User: Which surface does my nanobody cover on its target, a possible NADPH-dependent carbonyl reductase from Bacilli?

Target: MGIFKPMNYFDIDEATWQKFIDVNVYSGNALAKFYLSKMLDKDFGRIIFIASEEAIMPSGEMPQYSLTKTMNLSIAKSLSKLTAGTHVTVNTIMPGSTLTEGVEAMINNMYKDFDLPKKEWESDFMKNHRPLSQIQRLIRPEEIGRFVTFVASPYASSFSGEALRLDGGLVPTIF

Starting nanobody: EVQLVESGGGVVQPGGSLRLSCVASRITISSSPMAWYRQTPGNQRDWLATITSSGKTYYADSVKGRFTVSRDNAKNTVYLQMNSLRPEDTALYYCRDGFFDYWGQGTLVTVSS

Structure prediction before any mutation:
Amino acid sequence: MGIFKPMNYFDIDEATWQKFIDVNVYSGNALAKFYLSKMLDKDFGRIIFIASEEAIMPSGEMPQYSLTKTMNLSIAKSLSKLTAGTHVTVNTIMPGSTLTEGVEAMINNMYKDFDLPKKEWESDFMKNHRPLSQIQRLIRPEEIGRFVTFVASPYASSFSGEALRLDGGLVPTIF
Amino acid sequence: EVQLVESGGGVVQPGGSLRLSCVASRITISSSPMAWYRQTPGNQRDWLATITSSGKTYYADSVKGRFTVSRDNAKNTVYLQMNSLRPEDTALYYCRDGFFDYWGQGTLVTVSS
């Protein structure tokens, strides 16, 4: 679901900014554009963008990534206006830190040389880098998948134009 | 440009002490685990000590009890206090930011017999 990498702001060159936008924003928007017209014709559909808590609470650790996730929120909201009066909905899901290949690679690189047992790496990362997380663990991809399945179902008919937070309490504000 | 700059190396007699400093510029290290490594010619870099962002410290067995890692986030600096130095501690000493994966250029420590 896009690319992820912590990067210092002053090391992010123009090519990297463009790559993150192309992969995290343009690719998803192209798919949404293709399928939205078909969904409107059938008067049913679910378009779901996968953003991140970084979209509304940038950590400063990955400004190029955070930007692309805020862009996903903006696109999703705009597209939801095109579905007015139909059974098509457009939403964004904002997961917190999730055990993906990218996050696993980041954690491995942070801890690979330490005399800290591998089983403690996740909890140490959450404590030091995500201290506001209430669940104090990485979200598992299946937890995201279960919520996506519900949002994609006919039963999620009252959600459209929403930025749906699924972050284990990481973002400290109500909204 | 992000830089980690080590200093404090030099020549010291066996049993002596040195304090190494690693100053970061254009990067805030307060959220990063910071580590010290050393390298002798022809060998891989050996991990020595880590201090997490919360201040927990970890040490390789070879330096445990002799070396102490600490940090001063207000000065954007990490330290390695090296006591009871031995000739086998002679090496180029490096600082590393574990989160962003930056390395310094190193500072040379020579323990002469």
């Amino acid at each position: 679901m896009g690319i992820f990498k912590p990067m210092n702001y002053f090391d992010i060159d123009e090519a990297t900014w463009q790559k993150f936008i192309d992969v995290n924003v343009y690719s998803g928007n192209a798919l949404a554009k293709f399928y939205l017209s078909k969904m409107l014709d059938k008067d049913f559909g679910r378009i779901i963008f996968i953003a991140s808590e970084e979209a509304i609470m940038p950590s400063g650790e990955m400004p190029q990534y955070s930007l692309t996730k805020t862009m996903n929120l903006s696109i999703a909201k705009s597209l939801s206006k095109l579905t007015a009066g139909t059974h098509v909905t457009v939403n964004t899901i904002m997961p917190g830190s999730t055990l993906t290949e990218g996050v696993e690679a980041m954690i491995n690189n942070m801890y690979k040389d330490f005399d800290l047992p591998k089983k403690e790496w996740e909890s140490d990362f959450m404590k030091n880098h995500r201290p506001l997380s209430q669940i104090q663990r990485l979200i598992r991809p299946e937890e995201i998948g279960r919520f996506v399945t519900f949002v994609a179902s006919p039963y999620a008919s009252s959600f459209s134009g929403e930025a749906l937070r699924l972050d284990g309490g990481l973002v400290p504000t109500i909204f | 440009e992000v830089q980690l700059v080590e200093s404090g190396g030099g020549v010291v007699q066996p049993g002596g002490s040195l304090r190494l400093s690693c100053v970061a510029s254009r990067i805030t290290i307060s959220s990063s685990p910071m580590a010290w490594y050393r390298q002798t010619p022809g060998n891989q870099r050996d991990w020595l000590a880590t201090i997490t962002s919360s201040g927990k410290t970890y040490y390789a067995d070879s330096v445990k009890g002799r070396f102490t890692v600490s940090r001063d986030n207000a000065k954007n600096t990490v330290y390695l206090q090296m006591n009871s130095l031995r000739p086998e501690d002679t090496a180029l000493y490096y600082c590393r930011d574990g989160f962003f994966d930056y390395w310094g250029q190193g500072t040379l420590v020579t323990v002469s017999s």

Model: The site spans helical residues around M110 and N128, the loop from D113 to L116, the stretch from P6 to D11, and E61. Numbering is sequential along each chain, not an antibody scheme. All structures and binding changes here are computed, not observed.

User: My colleague expects P33Y, in CDR1, to weaken binding. Does it?

Model: No, predicted binding is stronger. The starting nanobody cannot be placed reliably, whereas Y33 lies against the target's M110, Y111, F114 and H129 and hydrogen-bonds to Y111. A ring with a hydroxyl plausibly suits this largely nonpolar patch. This becomes the working design.

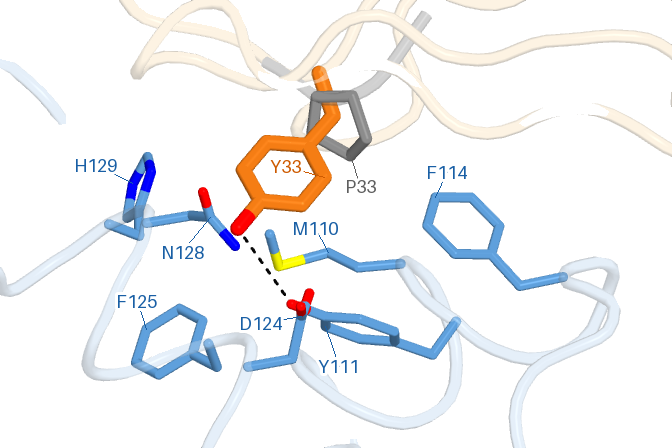
P33Y near the target's M110, Y111, F114 and H129, with the old side chain gray, the new one orange and target residues blue. Only one of the repeated predictions is pictured each time, with dashes for its possible hydrogen bonds; the text goes by what most predictions agree on, which may be fewer bonds.

User: Does F99L, in CDR3, make it stickier?

Model: No, it is predicted to be less sticky. Phenylalanine touches the target's P6, E61, M106, M110 and H129, while leucine gives up M106 and H129. In this setting the smaller side chain probably fills the space less well. F99 stays.

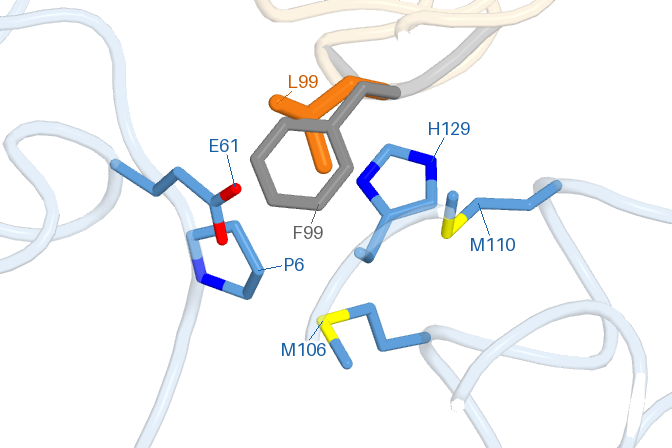
F99L with the target's P6, E61, M106, M110 and H129.

User: How does S31Y, in CDR1, affect the favourability of binding?

Model: It goes down in the prediction. Serine grazes the target's H129, and tyrosine adds only a brush with S59. Binder I27 settles against N8, but R26 and S53 lose hydrogen bonds to N8 and H129, and S54 loses its packing with N128. The bulk may disturb its neighbours, and the change is dropped.

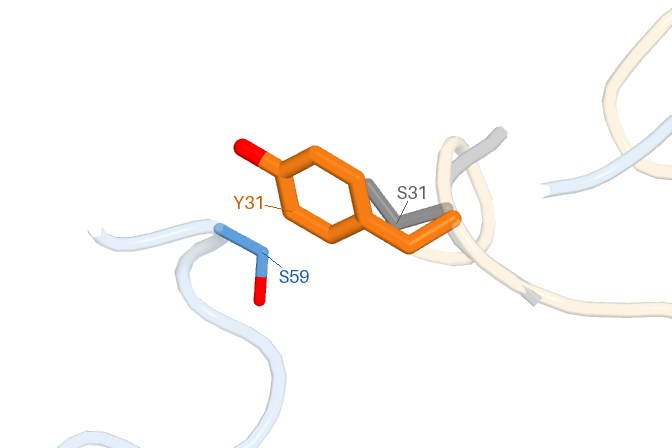
S31Y beside the target's S59.

User: Sort I27F, also in CDR1: stronger, weaker or unchanged?

Model: Weaker, as modelled. Phenylalanine firms up a faint contact with the target's N8, and binder Y33 gains a hydrogen bond to D124. Yet R26, S53 and S54 suffer the same losses as in the previous step, which apparently outweigh the gains. I27 stays.

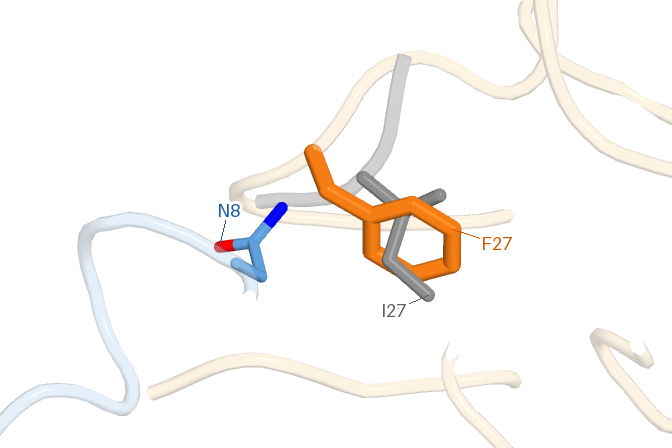
I27F beside the target's N8.

User: What's the verdict on S54G, K56S, G98K and F100H together?

Model: Very favourable, with much stronger predicted binding. In CDR2, G54 replaces serine's contacts with a backbone-to-backbone hydrogen bond to the target's N128, and S56 bonds to N128 where lysine only skimmed it. In CDR3, G98 bonded to N109 through its own backbone, while K98 reaches the target backbone at N109 and M110. H100 keeps M7 and N8 but lets go of P6.

In the framework, K64 gains a salt bridge to the target's D115, while Y37 and W47 lose contacts with D113 and D115. Better hydrogen bonding may explain the gain, but no single change can take the credit. All four carry forward.

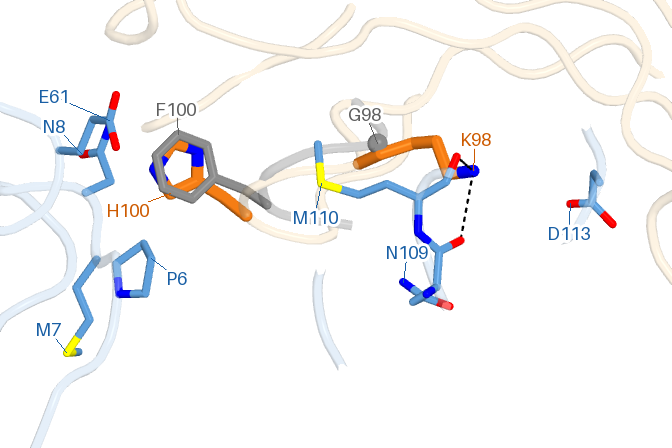
F100H and G98K with the target's M7, N8, N109, M110 and D113.

User: Is my colleague right that Y33T, T50Q and F99Y together bind more poorly?

Model: Yes, far more poorly in the prediction, with no reliable placement. Beforehand, Y33 touches the target's M110, Y111 and N128, T50 in CDR2 touches F114, and F99 touches M110 and H129. Less nonpolar contact is a possible cause, though the changes cannot be separated. None is kept.

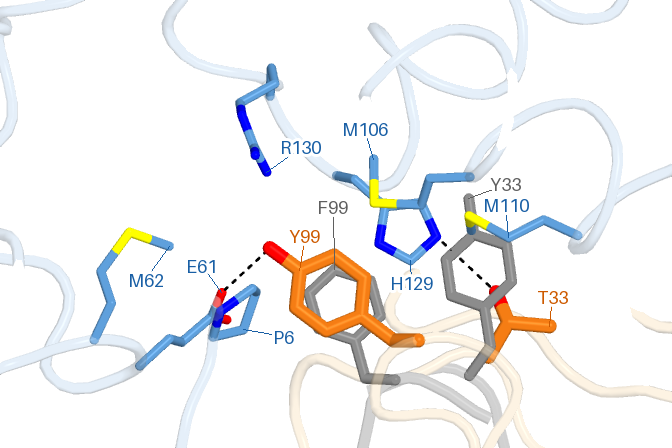
F99Y and Y33T with the target's P6, E61, M110 and H129.

User: Does F99L make the current working design stickier?

Model: Yes, this time it is predicted to be stickier. Leucine trades the target's M110 and H129 for P6 and E61. Binder Y33 takes up H129, and Y37 and K98 gain hydrogen bonds to D113 and N109, although K64 loses its salt bridge. The four changes adopted since the earlier attempt apparently alter what fits here. L99 is kept.

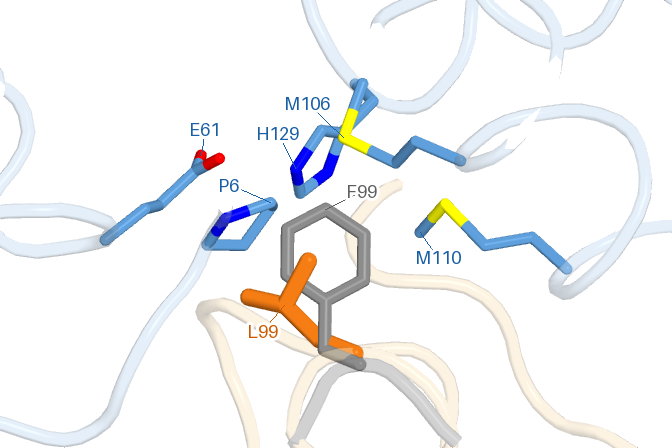
F99L in the updated design, with the target's P6, E61, M110 and H129.

User: How does S31T affect the favourability of binding?

Model: It is essentially unaffected in the model. Both side chains just graze the target's H129, so the extra methyl seems to matter little. The working design keeps serine.

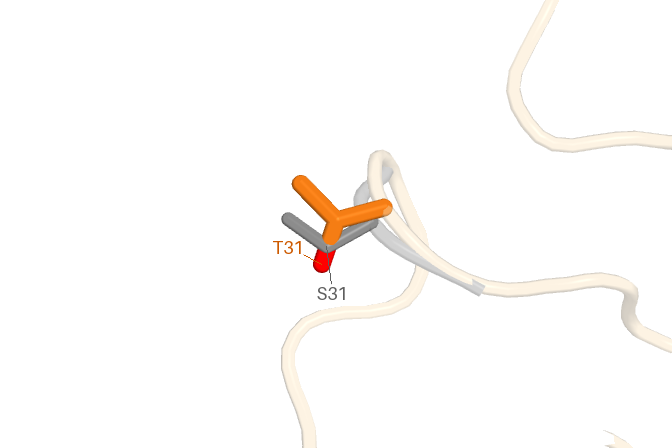
S31T, with no target residue close enough to be drawn.

User: Sort the combination S31L, Y33V, K98A and H100R: stronger, weaker or unchanged?

Model: Much weaker in the prediction, and the binder has no dependable position. S31 had little contact, but the step removes Y33's ring, K98's salt bridge to the target's D113, and H100, which now hydrogen-bonds to the backbone of M7 and E61. Any of these losses could contribute. The set is discarded.

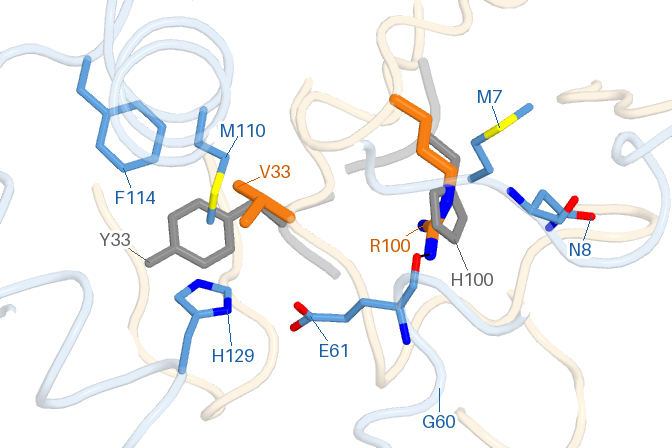
Y33V and H100R with the target's M7, N8, E61, M110 and F114.

User: What's the verdict on T28D, in CDR1?

Model: Very unfavourable, with far weaker computed binding. Neither residue makes lasting contact with the target. Binder H100 loses its bond to the E61 backbone, but the contacts do not explain so large a drop. T28 stays.

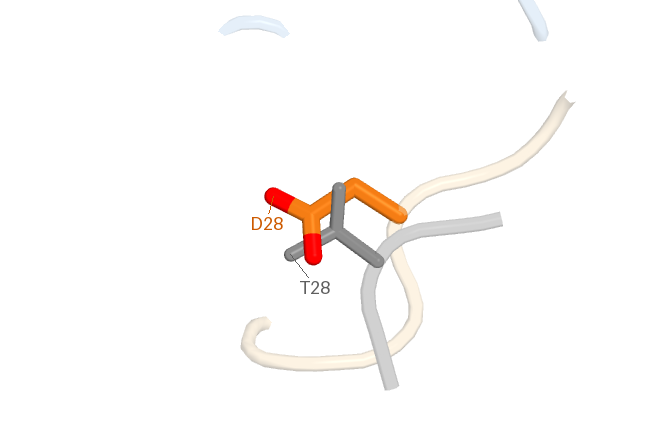
T28D, with no target residue near enough to be shown.

User: My colleague thinks S31T, T57L and Y102H together weaken binding. Is that so?

Model: No, predicted binding strengthens. Position 31 still skims the target's H129, and position 57 in CDR2 has no persistent contact either way. In CDR3, H102 keeps tyrosine's contact with N8 and hydrogen bond to D11, but no longer nestles against D11. The contacts leave the gain unexplained. S31T alone was neutral, which points tentatively to the other changes. All three carry forward.

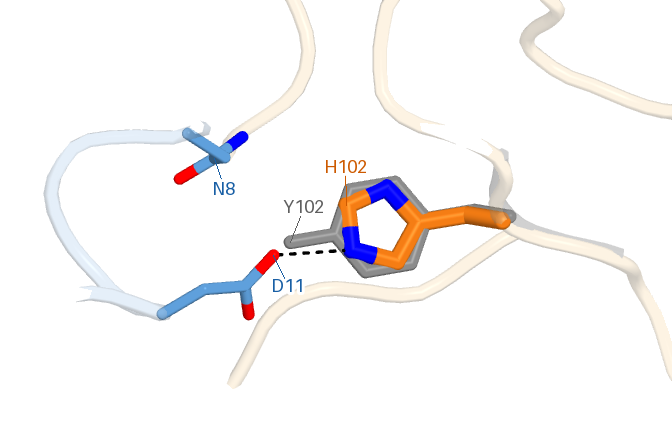
Y102H with the target's N8 and D11.

User: Does S53R, in CDR2, make it stickier?

Model: No, it is predicted to be far less sticky. Serine hydrogen-bonds to the target's H129 and the N128 backbone. Arginine swaps these for a salt bridge with E61, but brings its positive charge near R130. Binder Y33 and Y58 also lose F114 and L116. Repulsion and lost contacts probably outweigh the bridge, so S53 stays.

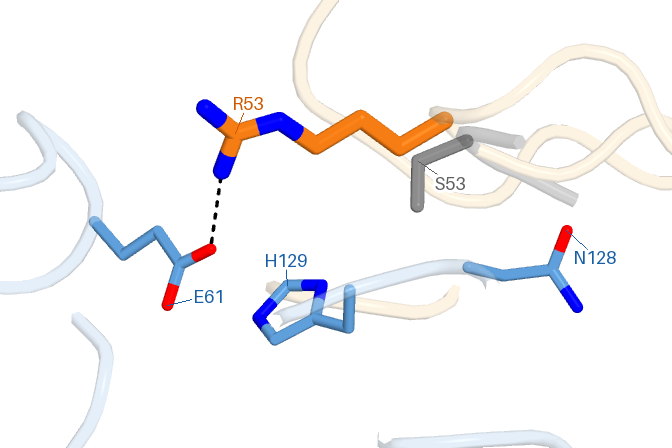
S53R with the target's E61, N128 and H129.

User: How does reverting with Y33P affect the favourability of binding?

Model: It falls sharply in the model. Proline still touches the target's M110 and H129, but loses F114 and both the packing and the hydrogen bond with Y111. Binder K98's backbone partner also shifts from M110 to N109. This single change supports a central role for Y33, which stays.

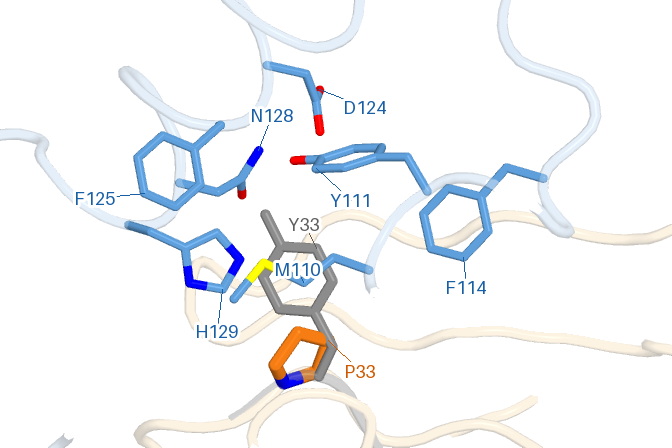
Y33P with the target's M110, Y111, F114 and H129.

User: Sort G54K: stronger, weaker or unchanged?

Model: Weaker, by prediction. Lysine rests against the target's N128, but glycine's backbone bond to it disappears, as does binder S53's. Binder R96 gains a salt bridge to D113 while nearing the like-charged K112. Glycine may let this turn approach more closely, and it stays.

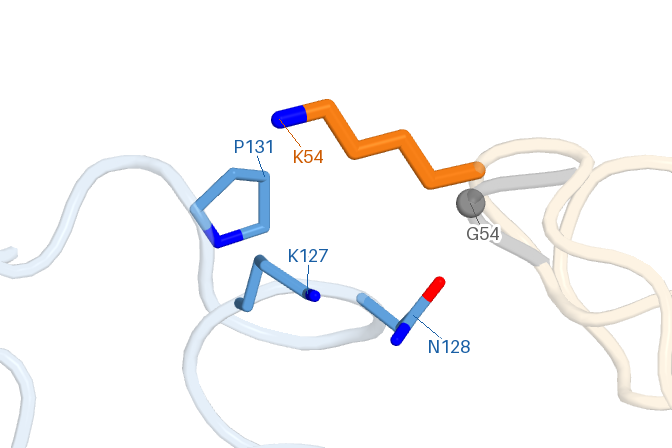
G54K with the target's K127, N128 and P131.

User: What's the verdict on Y33M, K98Y, H100Y and H102Y together?

Model: Very unfavourable, with much weaker predicted binding. M33 keeps tyrosine's packing partners but cannot supply its hydroxyl to the target's Y111. Y98 touches M110 without lysine's hydrogen bonds or salt bridge. Y100 loses the bond to M7's backbone, and Y102 keeps D11 but loses N8. Much of the packing survives, suggesting that polar contacts matter, though no single change is isolated. None is kept.

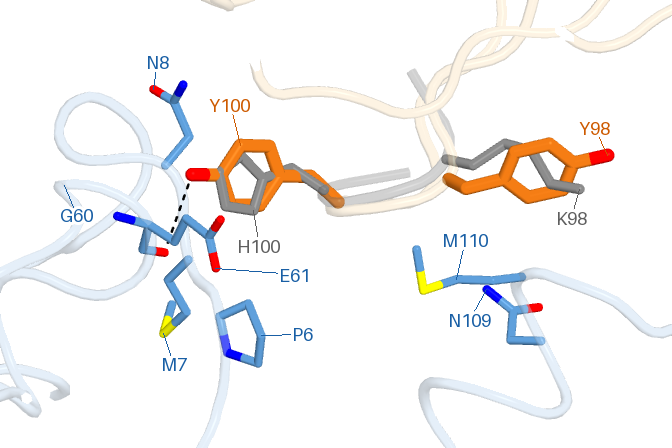
H100Y and K98Y with the target's M7, N8, E61, N109 and M110.

User: Which design comes out best, and what does this target want?

Model: The best carries S31T, P33Y, S54G, K56S, T57L, G98K, F99L, F100H and Y102H. It has a confidently modelled interface and is predicted to bind far better than the start.

Final nanobody: EVQLVESGGGVVQPGGSLRLSCVASRITISTSYMAWYRQTPGNQRDWLATITSGGSLYYADSVKGRFTVSRDNAKNTVYLQMNSLRPEDTALYYCRDKLHDHWGQGTLVTVSS

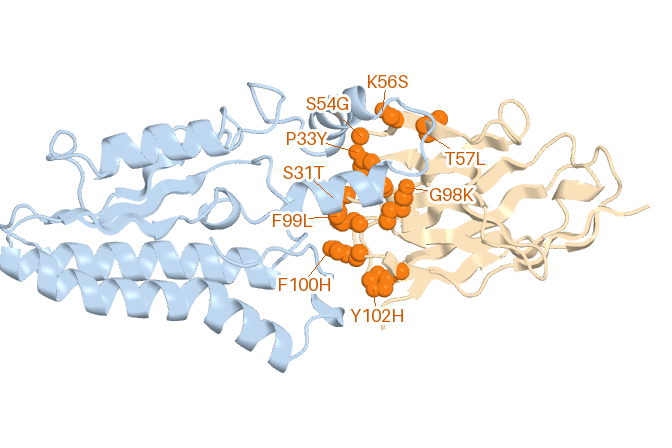
The final complex, with the target pale blue, the binder pale orange and the changed side chains as orange spheres.

The predictions favor tyrosine at binder position 33, covering the target's M110, Y111, F114 and H129 and bonding to Y111, with W47, T50 and Y58 also enclosing F114. Around the target's N128 they favor small hydrogen-bonding residues: T52, S53, G54 and S56.

In CDR3, the favored combination has K98 pairing with the target's D113, L99 against P6 and E61, and histidines at 100 and 102 bonding to M7, E61 and D11. Leucine at 99 is preferred only in its later surroundings, and the other three were never tested singly.

The predictions argue against large aromatics at binder positions 27 and 31, aspartate at 28, long positive side chains at 53 and 54, and giving up the tyrosine at 33.